# A minibinder on the sheet edge of a ribosomal subunit interface protein

The binder covers an exposed β-strand edge and the neighbouring helix of the ribosomal subunit interface protein from Chlorobium phaeobacteroides. This surface offers backbone groups for strand pairing, hydrophobic side chains between strand and helix, and charged residues nearby. The 79-residue minibinder lays its first strand along that edge.

Target sequence: MIANRNNELNQYAEAIIRDLLDRFSERITRVEIHLSDENSDNKSGIDDKRCLIEVRLVSHQPIVSTHQAATIEQAIDGAAKIMVHTLDSTISRLDKYD

Starting design: SGLLIYFAVYFMKDGKMVPILQFEFADDPEELKEEFEEAIEELKEEGFSEEQLEEAKEAFEKYLEKFKKEIEERKKRNQ

Structure prediction before any mutation:
């Protein structure tokens, strides 16, 4: 574990990831999160923060979500919400055919 | 404002979320490698298997390649 850094971005991302894992813990084996600043030259109203989340599942190919927003927190929130929606649908289908 | 790069990887182990990698504001690939080597030692102390350590190494190598490529692209844009 590299990040012994106790800062606001890490704490925010960990809370989102922990919530995601708690909801789908039986199926998830690994989560990756990537955050980038796409373009600082954009003018007003431009969403330049992008978050990508990749989730690896036990018996399904990986799922990826992305979202761009004006702030880092909004980008993370958006990508996480898309991921939760996709996981909810995908895992529900898998559970129906048990 | 600089370009902010953040990367994190979490494994589910024994019903618990375990952070494997967390990188923020990486400027130097050599420093990043040193941080990763320290993380691997911590994972060994926490009892991760050799297979899990290889998965963490694979994720890091993939990220390192992306990081090096981004640095090179920015150098071209700033020249």
């Amino acid at each position: 574990m590299i990040a012994n850094r106790n800062n606001e971005l890490n704490q925010y991302a960990e809370a989102i990831i922990r919530d995601l894992l708690d909801r789908f813990s039986e199926r998830i084996t690994r989560v990756e999160i990537h955050l980038s600043d796409e373009n600082s030259d954009n003018k007003s109203g431009i969403d330049d923060k992008r978050c990508l989340i990749e989730v690896r599942l036990v018996s399904h190919q990986p799922i990826v979500s992305t979202h761009q927003a004006a702030t880092i927190e909004q980008a993370i929130d958006g990508a996480a919400k898309i991921m939760v929606h996709t996981l909810d649908s995908t895992i529900s289908r898998l559970d129906k055919y048990d | 404002s600089g370009l902010l790069i953040y990367f994190a990887v979490y494994f589910m182990k024994d019903g618990k979320m375990v952070p494997i990698l967390q990188f923020e504001f990486a400027d130097d690939p050599e420093e990043l490698k040193e941080e990763f080597e320290e993380a691997i030692e911590e994972l060994k102390e926490e009892g991760f298997s050799e297979e899990q350590l290889e998965e963490a190494k694979e994720a890091f190598e993939k990220y390192l390649e992306k990081f090096k490529k981004e640095i090179e692209e920015r150098k071209k844009r700033n020249q």

All structures and outcomes here are computed rather than measured, with each change judged from its predicted interface. Every mutant is built from, and compared with, the working design, meaning the best so far.

## The paired strand and its flanks

The first mutant carries L3M, P19I and A39D. Binder L3 grazes target D37, P19 grazes target M1 and E14, and A39 rests against target M1. The prediction is a probable impairment. M3 gains a backbone hydrogen bond to target D37 and D39 a salt bridge to target R5, but binder Y6 loses its hydrogen bond to target N10, which may outweigh both.

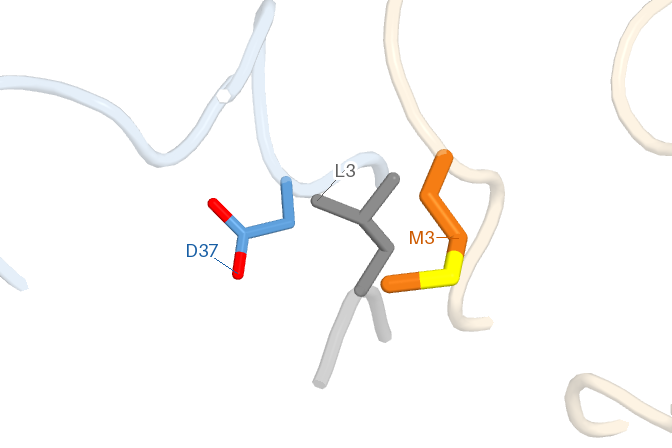
L3M near target D37, with the old binder laid onto the new pose, the old side chain gray, the new one orange and target residues blue. The close-ups each come from a single predicted structure, whose polar contacts are dashed; a bond that most other predictions lack is treated as absent in the text.

Next come G2K, V9Y and M12S. G2 brushes target D37, V9 lies against target R30 and E32, and M12 contacts target S25 and T29, pairing with the latter's backbone. Predicted affinity is severely compromised. No reliable pose emerges, so I can only suspect that serine is too small and polar to replace methionine, or that tyrosine crowds the strand.

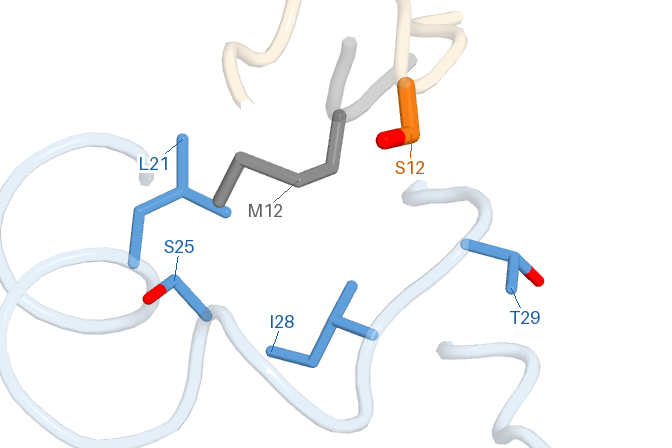
M12S beside target L21, S25, I28 and T29.

G2R, I20V and Q22W change two residues that skim target D37 and M1, plus a glutamine that hydrogen-bonds to target E14. Checked in silico, this looks like a downgrade. W22 spreads over target I2, N4, R5 and N10, while binder V9 leaves target E32. The new packing may not repay the lost hydrogen bond.

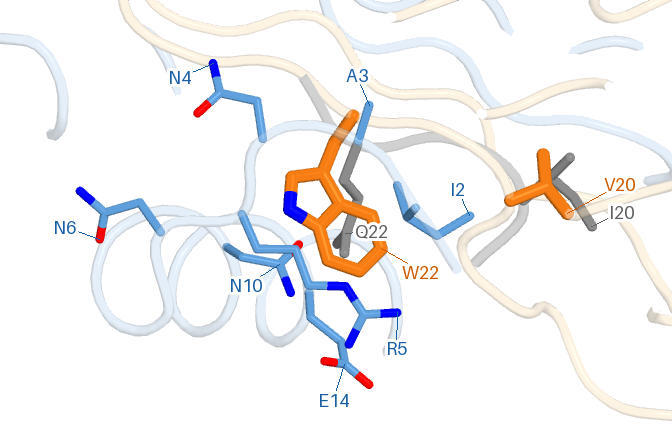
Q22W and I20V near target I2, N4, R5, N10 and E14.

## The middle of the first strand

Y6L, A8Y and Y10F alter residues paired with the backbones of target L35, I33 and V31, respectively. Both tyrosines also reach the target helix, Y6 at L9, N10 and A13, and Y10 at E14 and I17. Introduced together, they are predicted to impair binding greatly. The binder cannot be placed with confidence; plausibly a ring at position 8 forces the strands apart, though both original tyrosines are gone too.

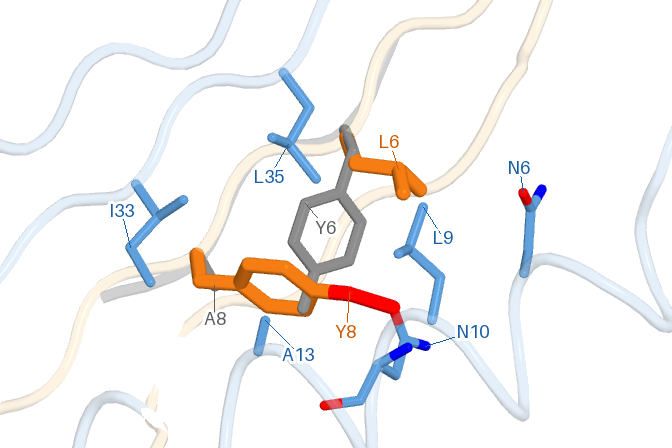
Y6L and A8Y among target L9, N10, A13, I33 and L35.

V9M, Y10D and M12T change the stretch touching target R30, E32, E14, I17, S25 and T29. Built from the working design, this mutant is modelled as much the weaker binder. Its pose is uncertain, but aspartate would remove a ring from target I17 and put negative charge near target E14, a likely penalty.

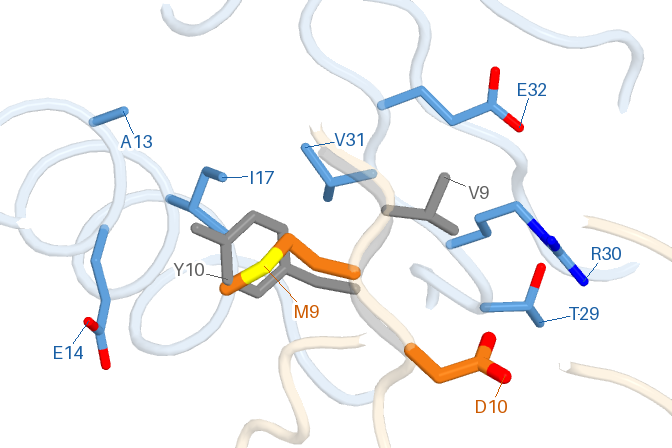
Y10D and V9M near target E14, I17, R30, V31 and E32.

With L4H, F7M and A8Q, the contacts in question are leucine on target I72, phenylalanine on target H34 and alanine's backbone pairing with target I33. The calculation points to a large impairment. There is no trustworthy pose to inspect, although glutamine may be too large for the alanine's space.

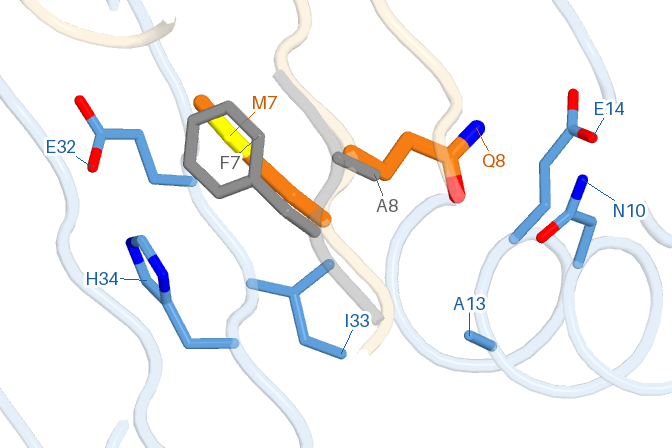
A8Q and F7M near target N10, A13, I33 and H34.

A8V, Y10W and E35W revisit the residues paired with target I33 and V31, along with a helix glutamate that has no lasting target contact. Computed affinity falls steeply, and no dependable complex forms. Both strand substitutions add bulk toward the target helix, so crowding is a reasonable guess.

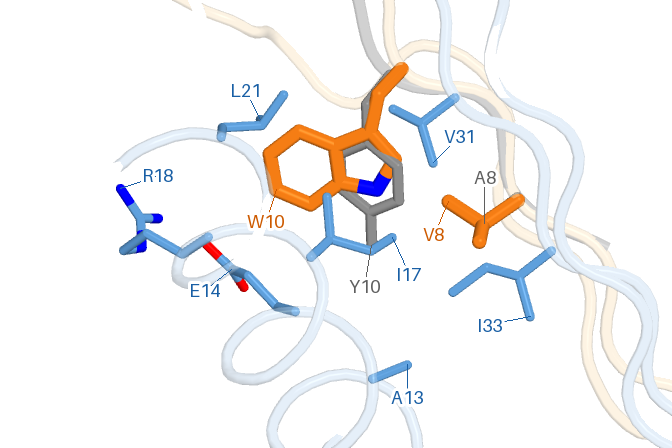
Y10W and A8V near target A13, E14, I17, V31 and I33.

## The hairpin and the helices behind it

V9I, F11Y and M17I follow. V9 and F11 both lean on target R30, V9 also on target E32, and M17 reaches target L21 from the second strand. In silico this looks like a major upgrade, and it becomes the working design.

Binder I17 now nestles among target I17, L21 and I28, while I9 and Y11 stay on target R30. Binder E55 gains a salt bridge to target R56, and binder K62 no longer sits near that like charge. Branched isoleucine seems to suit the hydrophobic patch, but the three substitutions share the credit.

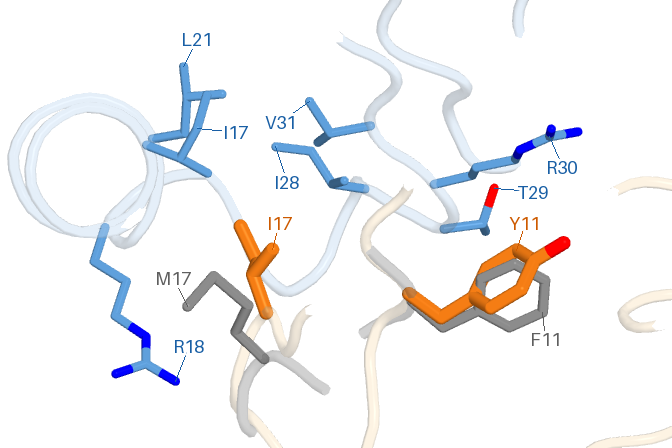
M17I and F11Y near target I17, L21, I28 and R30.

The next mutant has G2Y, M12K and Y63L. G2 skims target S36 to E38, M12 touches target S25 and pairs with target T29, and Y63 hydrogen-bonds to target E32 and H34. In this binder, the substitutions are expected to impair binding severely. K12 bonds to the backbone of target S25, but L63 only grazes target H34, and binder L3 loses its backbone bond to target D37. Lost strand pairing and lost nonpolar packing at position 12 may both contribute.

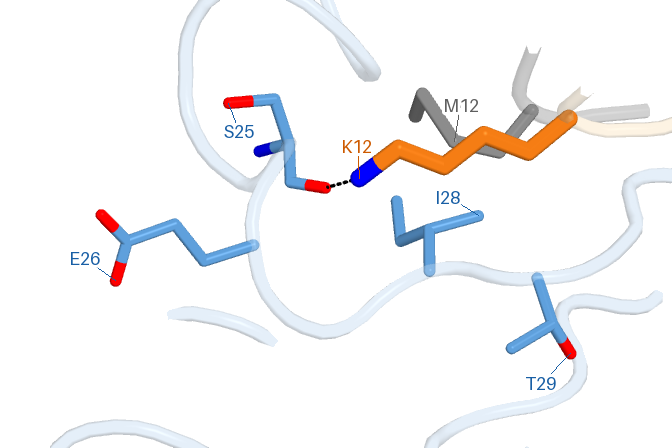
M12K beside target S25, E26, I28 and T29.

Y6M, Y11W and V18E replace the tyrosine on target L9, N10 and L35, the tyrosine on target R30, and a valine without a steady partner. The resulting mutant is predicted to be by far the weaker binder. No pose is convincing, though methionine could not reproduce Y6's hydrogen bond to target N10.

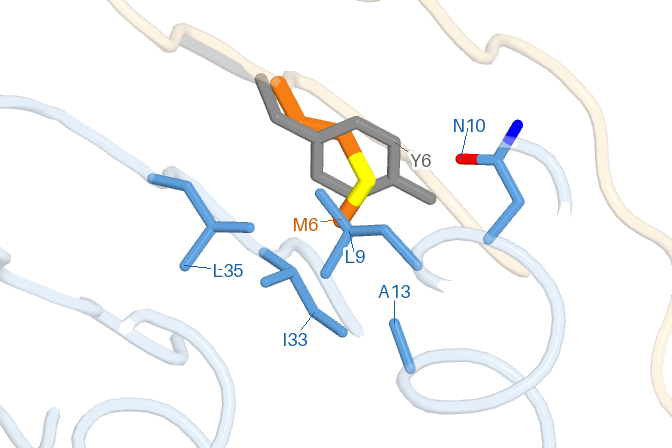
Y6M among target L9, N10, A13, I33 and L35.

Of the residues changed by F23N, D27Q and R74Y, only R74 steadily contacts the target, through a hydrogen bond to the D37 backbone. The forecast is a probable impairment, and a large one. The placement is unresolved; losing that bond may matter, or asparagine at position 23 may unsettle the binder's own fold.

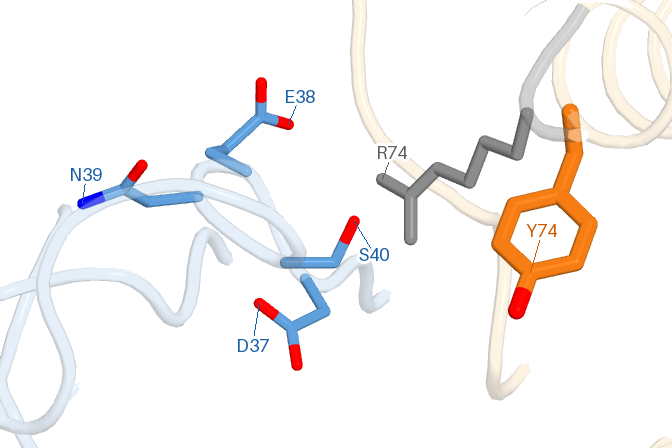
R74Y near target D37, E38, N39 and S40.

Y6L, F23Y and E35Q again involve the tyrosine bonded to target N10; F23 has no regular partner, and E35 brushes target R5. Modelled affinity is badly compromised, with no credible pose. Leucine lacks tyrosine's reach and hydroxyl, a possible cause shared with the earlier Y6L mutant.

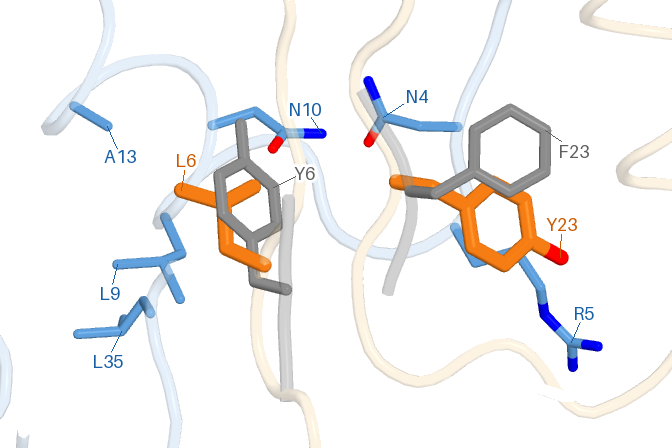
Y6L and F23Y near target R5, L9, N10 and L35.

Now take M12I, Q22E and Y63S. M12 meets target S25 and T29, Q22 rests on target N10, and Y63 bonds to target E32 and H34. The computational check suggests an upgrade, and all three enter the working design.

I12 settles against target I28 and T29, and the backbone of binder G15 gains a hydrogen bond to target S25. E22 touches target N10 and E14 despite the latter's like charge, while S63 gives up the tyrosine's bonds, which are evidently dispensable here. Hydrophobic packing at position 12 may outweigh those costs, consistent with the poorer serine, threonine and lysine mutants.

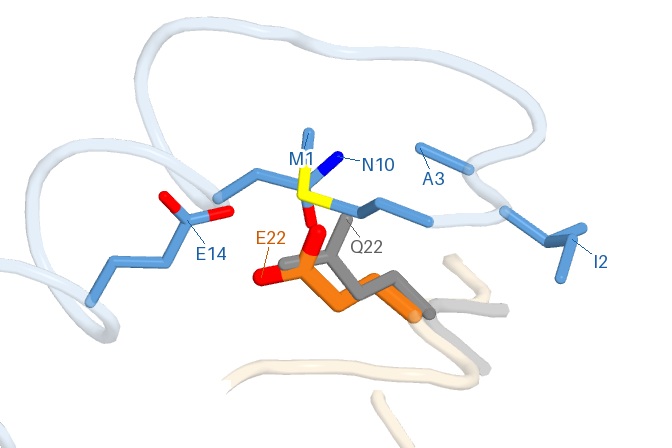
Q22E near target I2, N10 and E14.

## The start of the first strand and its neighbours

L4V, I5V and I20L exchange one aliphatic residue for another. L4 contacts target H34, I5 pairs with target L35 and also touches target S36, D37 and K49, and I20 pairs with target I2. Once introduced, they are predicted to weaken binding greatly. Without a reliable pose, contacts cannot explain this, though the shorter valines may leave packing gaps.

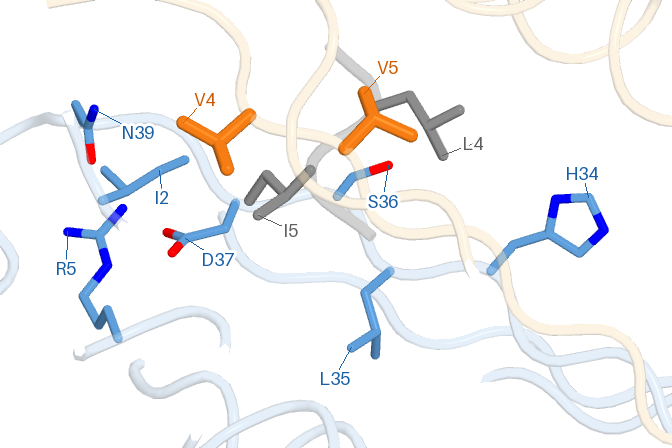
I5V and L4V near target H34, L35, S36 and D37.

F7T, Y11M and K76R replace a ring on target E32 and H34, a ring on target R30, and a lysine with no consistent contact. This mutant is computed to be the stronger binder and becomes the working design. T7 hydrogen-bonds to target H34, M11 stays against target R30, and binder I5 and I9 gain packing on target I72 and E32, respectively. Threonine favors strands and offers histidine a polar partner, which may help, although its effect is not isolated.

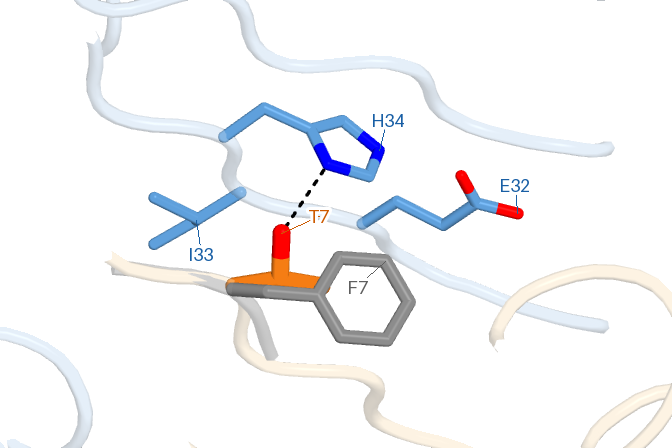
F7T beside target E32, I33 and H34.

In the mutant with L4F, A8L and E24N, the original L4 skims target H34 to S36, A8 pairs with target I33, and E24 hydrogen-bonds to target N6. Probable impairment is the prediction. The pose shifts: F4 pairs with target D37 and packs against target L35 and I72, but binder L3 and I5 lose their backbone bonds, and N24 has no steady partner. Added bulk seems to disturb the strand pairing.

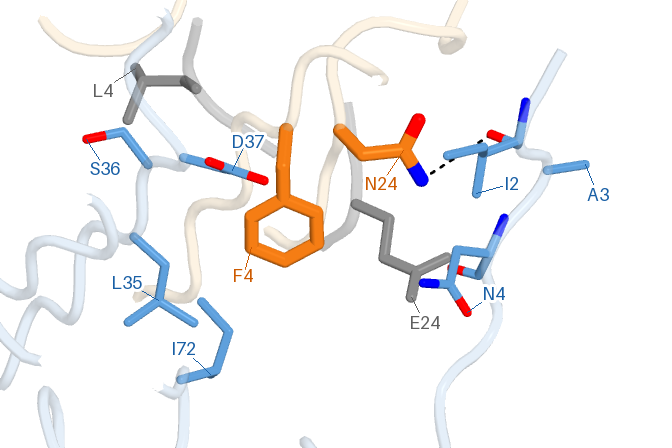
L4F and E24N near target N4, L35, D37 and I72, with the old binder laid onto the new pose.

L4F, Y6M and K62R change that same lightly engaged leucine, the tyrosine bonded to target N10, and a lysine near target R56. Expected affinity is heavily compromised. R62 forms salt bridges with target E32 and E54 but approaches target R30 and R56. M6 keeps its packing without the bond to target N10, and F4 again pairs with target D37 as binder L3 and I5 lose their backbone bonds. Those losses probably outweigh the salt bridges.

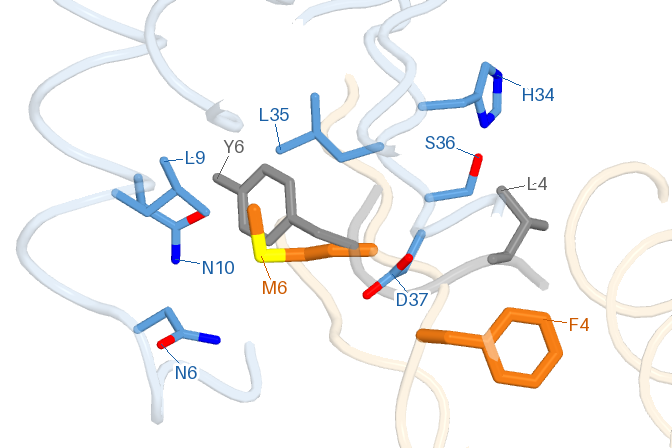
Y6M and L4F near target L9, N10, L35 and D37.

## The whole interface

The best design carries F7T, V9I, F11M (by way of tyrosine), M12I, M17I, Q22E, Y63S and K76R. It has a confidently modelled interface and is predicted to bind far better than the start.

Final design: SGLLIYTAIYMIKDGKIVPILEFEFADDPEELKEEFEEAIEELKEEGFSEEQLEEAKEAFEKSLEKFKKEIEERKRRNQ

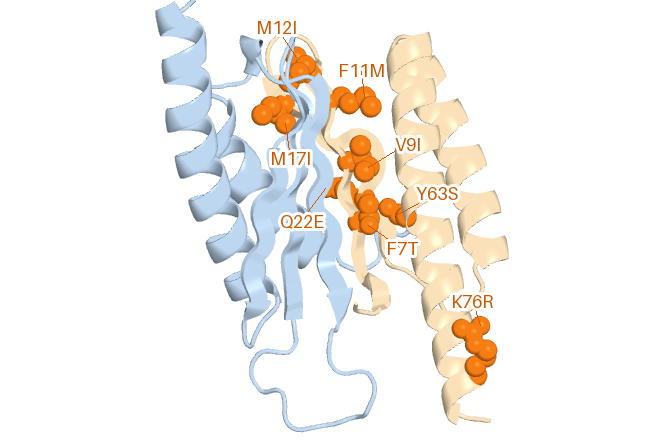
The final complex, with the target pale blue, the binder pale orange and side chains that differ from the start as orange spheres.

The predictions favor a binder strand whose L3, I5, Y6, A8 and Y10 pair with the target backbone from D37 to V31. Since the substitutions come in groups, individual preferences remain inferences. Toward the target helix, they favor tyrosines at binder positions 6 and 10 with a small alanine between; every mutant changing any of these fares worse. On the other face, threonine at 7 suits target H34, while isoleucine at 9 and methionine at 11 cover target R30. Isoleucines at binder positions 12 and 17 suit the hydrophobic patch around target I28 and L21.

The predictions disfavor bulk at binder position 8, polar residues at 12, replacement of G2 or L4, and new salt bridges or aromatic packing bought at the expense of the paired strand's hydrogen bonds.